The starting design is a nanobody that sits with its CDR2 and CDR3 loops against helices of a bacterial acylphosphatase. All structures and binding effects described here are computed, not measured.

Target: MNSSEKTYIKKYLSHGRVQGVGYRQFVHSTARKLALCGTVRNLPTGTVETLAYGPQSALNELLQALKKGPPAAEVSTVTITSDKQTTEKNWNDFTILY

Starting design: QVQLVESGGGLVQPGGSLRLSCVDSRSLVSRAVLNWYRQAPGKERELVAALFRDGGTLYADSVKGRFTISRDNAKNTVYLQMRDLKPEDTAVYYCNLFNTPTFESSPWGQGTQVTVSS

Numbering runs sequentially along each chain, not by an antibody scheme. In CDR2, Phe52 rests against the target's Ser57 and Ala58, Arg53 forms a salt bridge with Glu61, and Asp54 hydrogen-bonds to Ser57. In CDR3, Phe98 and Phe103 cover the target's helical stretch from Phe26 to Leu34. This is the first working design.

## Trial 1

True or false: the L58D, S105P variant binds less tightly than the working design.

Prediction: True, much less tightly. The binder's Leu58 lies against the target's Met1, and Ser105 grazes Lys33. The variant has no reliable pose, perhaps because of a charge beside greasy methionine or a proline constraining CDR3.

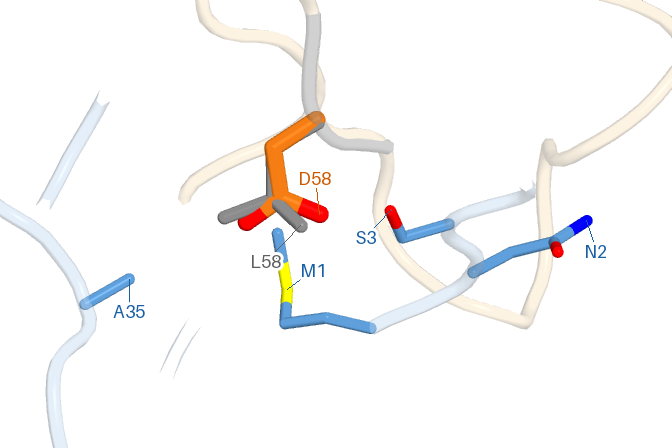
L58D on the earlier pose near target Met1, Asn2, Ser3 and Ala35, with the old side chain gray, the new one orange and the target blue. Each close-up shows one of several predicted models, with close polar atoms joined by dashes; only those that persist from model to model count as bonds in the text.

## Trial 2

Do L58A and F103N make a better or a worse binder?

Prediction: A better one. Asn103 keeps the ring's contact with target Phe26 and replaces other packing with hydrogen bonds to Ser29 and Lys33. Binder Ala58 leaves Met1 and skims Ala35 and Pro55. Val33 and Phe52 now reach target Leu34, and Leu47 reaches Ala35, suggesting that smaller side chains let the binder settle closer. Both mutations enter the working design.

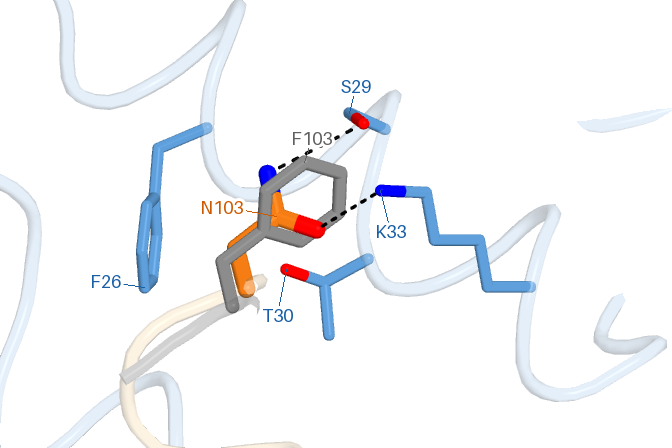
F103N with target Phe26, Ser29, Thr30 and Lys33.

## Trial 3

Which binds more strongly, the F52G, D54L variant or the working design?

Prediction: The working design, by far. Glycine removes the ring spanning target Leu34, Ser57, Ala58 and Glu61, while leucine cannot make Asp54's hydrogen bond to Ser57. Either loss could explain why the variant cannot be placed confidently.

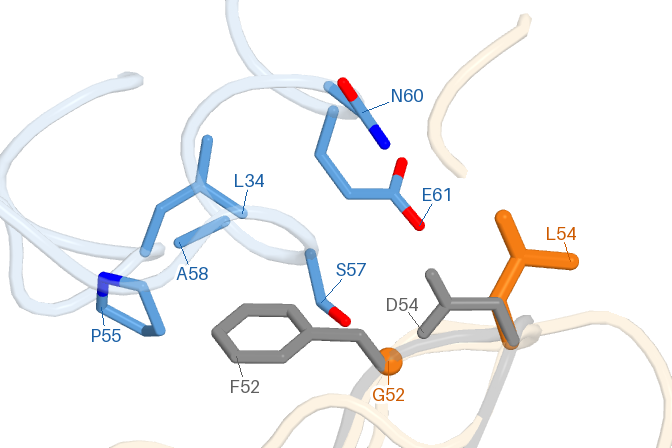
F52G and D54L on the earlier pose near target Leu34, Ser57, Ala58 and Glu61.

## Trial 4

Would you expect F52K and P101E to help the binder engage the target?

Prediction: No, they should hinder it greatly. No dependable pose emerges. Pro101 only brushes target Phe26, Ala65 and Lys68, so the likelier cause is a charged lysine replacing the ring against Leu34 and Ala58.

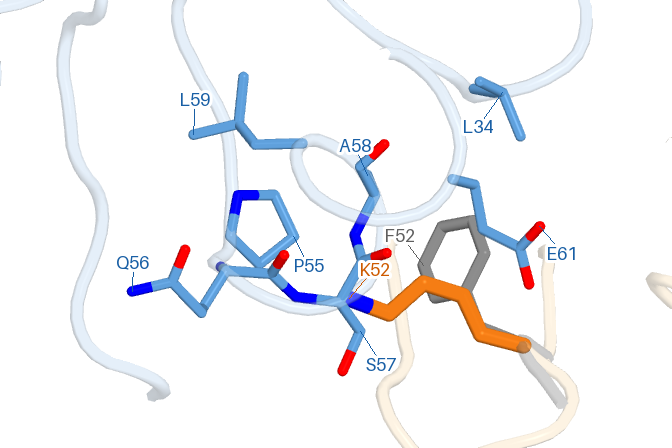
F52K on the earlier pose near target Leu34, Ser57, Ala58 and Glu61.

## Trial 5

Can you tell whether D54S and G56T improve or worsen binding?

Prediction: They worsen it. Ser54 keeps the hydrogen bond to target Ser57 but not the packing, while Thr56 bonds to Glu5 and Ser57, which glycine hardly reached. However, Phe52's contact and Arg53's backbone bond with target Glu61 disappear, as does Thr100's contact with Leu34. The new bonds may come at the center's expense.

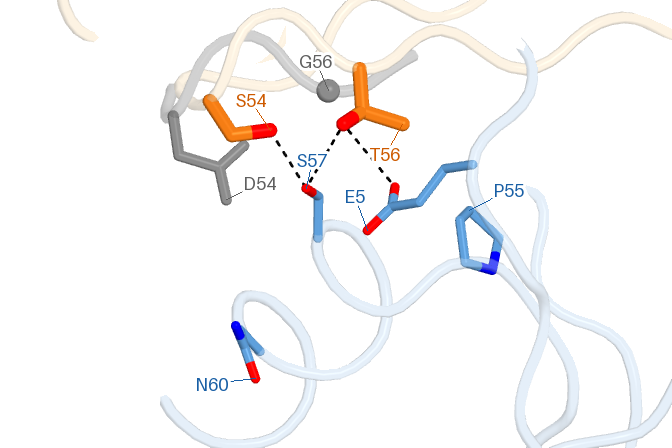
G56T and D54S with target Glu5, Pro55, Ser57 and Asn60.

## Trial 6

Does the F52L, T57V variant lose affinity?

Prediction: Yes, a great deal. Its placement becomes uncertain. Leucine is hydrophobic but may not cover the patch around target Leu34 as a flat ring does. Valine also removes the hydroxyl of Thr57, which lightly touches target Asn2, Glu5 and Pro55.

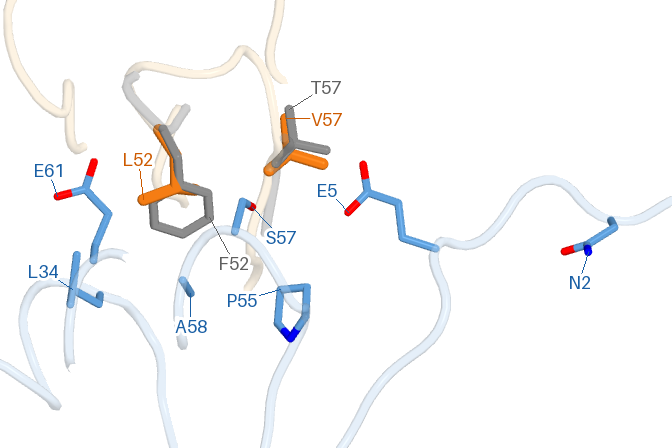
F52L and T57V with target Glu5, Leu34, Pro55, Ala58 and Glu61.

## Trial 7

True or false: the V33W, T102E variant binds less tightly than the working design.

Prediction: True, by a wide margin. Val33 in CDR1 fits against target Leu34 and Glu61, where tryptophan may be too bulky. Thr102 only grazes Phe26 and Lys68. Without a trustworthy pose, the cause stays open.

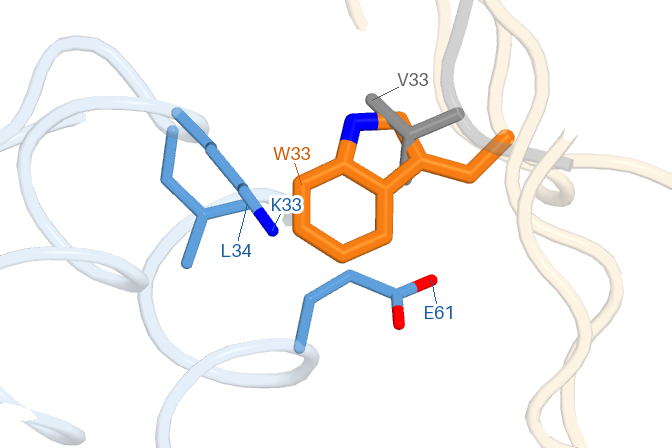
V33W with target Lys33, Leu34 and Glu61.

## Trial 8

Would N35W and T57I make this a better or a worse binder?

Prediction: A worse one. Trp35 trades a hydrogen bond to the backbone of target Lys33 for contact with Met1 and Leu34, and Ile57 gains backbone bonds with Ser3 and Ser4. Binder Leu47 moves from Ala35 to Met1, while Val33 and Phe52 lose Leu34. Gripping the target's N-terminal tail seems poor compensation for loosening the helix contacts.

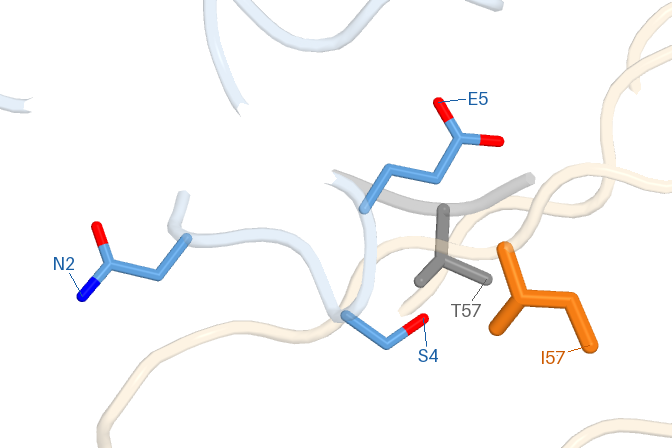
T57I with target Asn2, Ser4 and Glu5.

## Trial 9

Rank the T100S, S105D variant against the working design: which binds more strongly?

Prediction: The variant appears stronger. Ser100 keeps threonine's hydrogen bond to target Glu61 and its contact with Leu34, with less packing against Glu61. Asp105 turns a hydrogen bond with Lys33 into a salt bridge. That charge pairing plausibly helps, though neither mutation is tested alone. Both join the working design.

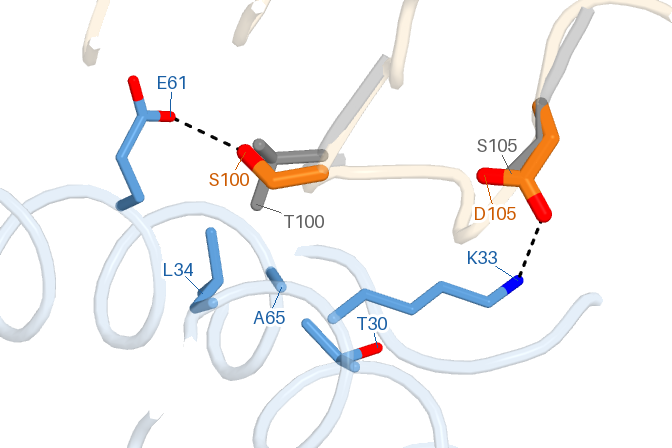
T100S and S105D with target Lys33, Leu34 and Glu61.

## Trial 10

Should F52R and F98D help the binder engage the target?

Prediction: No, they should hinder it severely. Phe52 and Phe98 both lie against target Leu34, and Phe98 also covers Thr30 and Lys33. No convincing pose remains, probably because charges suit this nonpolar contact poorly.

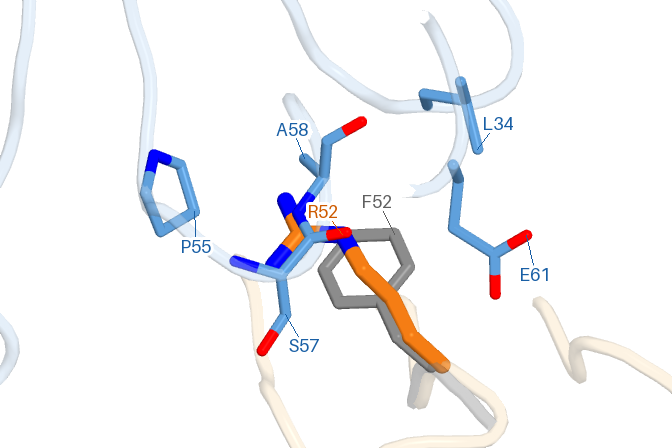
F52R on the earlier pose near target Leu34, Ser57, Ala58 and Glu61.

## Trial 11

Do F52G and R53S improve or worsen binding?

Prediction: They worsen it greatly. The ring against target Leu34 goes, and serine cannot reproduce Arg53's salt bridge to Glu61. Losing these neighboring anchors may be why no clear pose is found.

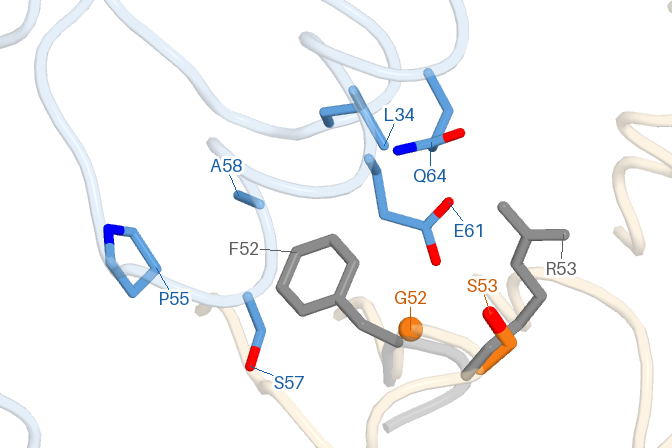
F52G and R53S on the earlier pose near target Leu34, Ala58 and Glu61.

## Trial 12

Does the D54E, F98K variant lose affinity?

Prediction: Yes, heavily. Its pose is unresolved. Lysine puts a positive charge where Phe98 meets target Lys33 and Leu34, and glutamate may be too long to preserve Asp54's bond to Ser57.

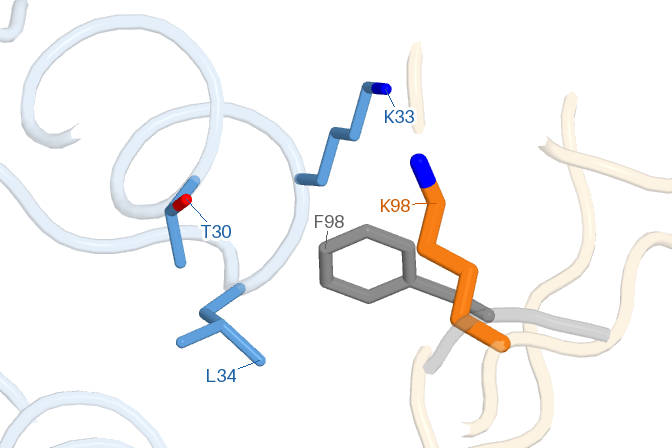
F98K on the earlier pose near target Thr30, Lys33 and Leu34.

## Trial 13

True or false: the D54Y, G56S variant binds less tightly than the working design.

Prediction: True, far less tightly. Tyr54 makes no lasting contact where aspartate held target Ser57, and Arg53 loses its backbone bond with Glu61. Ser56 bonds to Glu5 and Ser57, and Thr102 meets Lys68, but these gains apparently fall short.

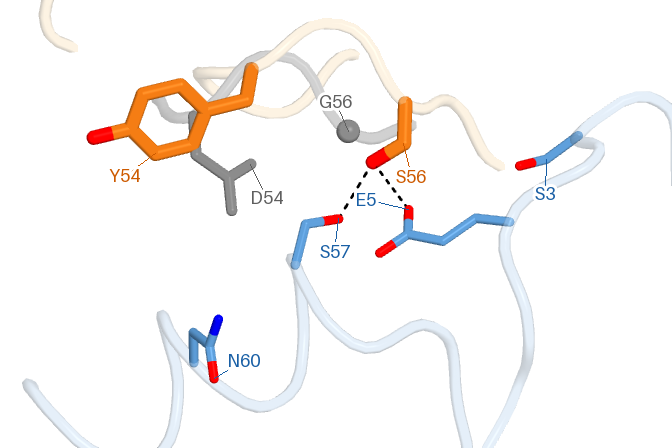
G56S and D54Y with target Ser3, Glu5, Ser57 and Asn60.

## Trial 14

Is the binder better or worse with R53Y and N103H?

Prediction: Much worse. Tyrosine lacks the charge that pairs Arg53 with target Glu61, and histidine may not fit where Asn103 bonds to Ser29 and Lys33. The variant has no well-defined pose to distinguish these explanations.

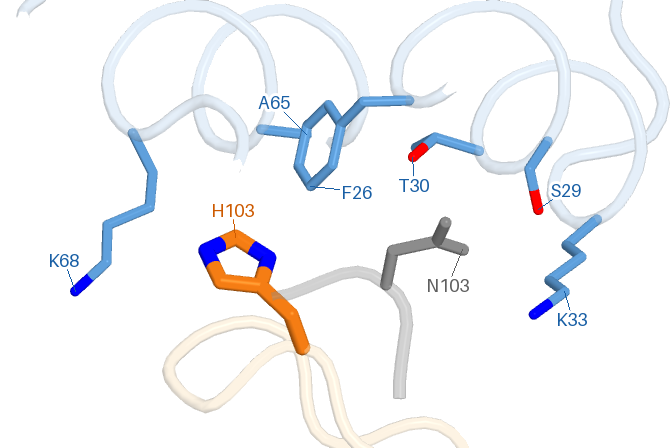
N103H on the earlier pose near target Phe26, Ser29, Thr30 and Lys33.

## Trial 15

Which binds more strongly, the V33I, N103E variant or the working design?

Prediction: The working design, by a large margin. Ile33 keeps target Glu61 but loses Leu34. Glu103 gives up Phe26 and Ser29, making only a backbone bond with Lys33. Pro101 and Thr102 gain contacts, but Arg53's backbone bond with Glu61 goes, along with packing from Asp54 to Ser57 and Phe98 to Thr30. The larger side chains may unseat the loops.

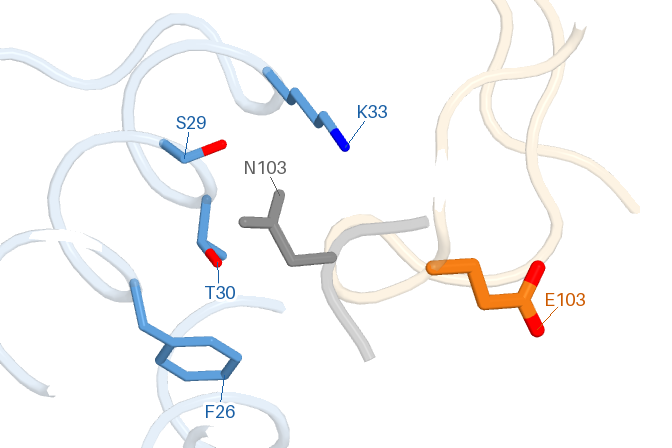
N103E with target Phe26, Ser29, Thr30 and Lys33.

## Trial 16

Would you expect Y59L and P101E to help the binder engage the target?

Prediction: Yes, they should help. Leu59 brushes target Met1 and Asn2, where tyrosine had no stable contact, and Glu101 only skims Lys68. Such light contacts explain little, but removing proline may let CDR3 rearrange. Ser100 and Asn103 gain hydrogen bonds to the backbone of target Ala65, with Asn103 releasing Ser29 and Lys33, and Arg53 adds packing against Glu61. Both mutations are kept.

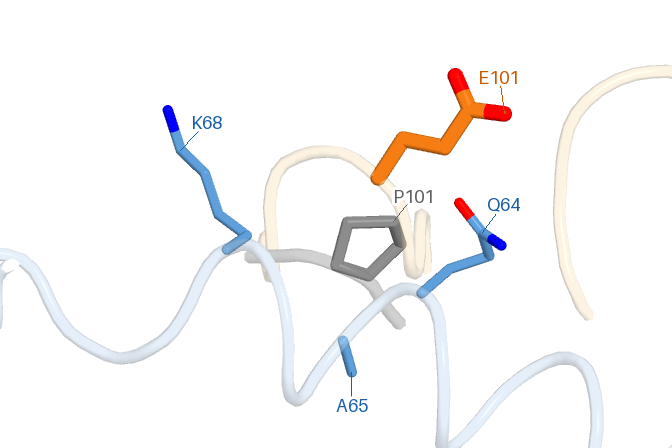
P101E with target Gln64, Ala65 and Lys68.

## What the target wants

The best design carries L58A, Y59L, T100S, P101E, F103N and S105D. It has a confidently modeled interface and is predicted to bind far better than the start.

Final design: QVQLVESGGGLVQPGGSLRLSCVDSRSLVSRAVLNWYRQAPGKERELVAALFRDGGTALADSVKGRFTISRDNAKNTVYLQMRDLKPEDTAVYYCNLFNSETNEDSPWGQGTQVTVSS

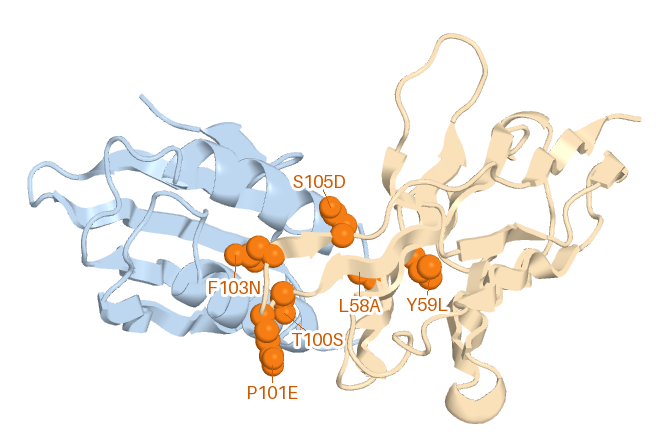
The final complex, with the target pale blue, the binder pale orange and the mutated side chains as orange spheres.

Mutations always come in pairs here, so individual preferences are inferences. The predictions favor a nonpolar center around target Leu34, with phenylalanine at binder positions 52 and 98 and compact valine at 33. Around it they favor matched polar partners: Arg53 and Ser100 for target Glu61, Asp54 for Ser57, and Asp105 and Asn35 for the side chain and backbone of Lys33. Asn103 finishes against target Phe26, Ala65 and Lys68, bonding to the backbone of Ala65 and Gly69. At the edges, binder position 58 suits a small side chain, and 101 accepts glutamate.

The predictions disfavor replacing either central phenylalanine, removing Arg53's charge, altering Asp54, or adding bulk at binder positions 33 and 35. Extra contacts with the target's N-terminal tail do not appear worth any loss of hold on Leu34 and Glu61.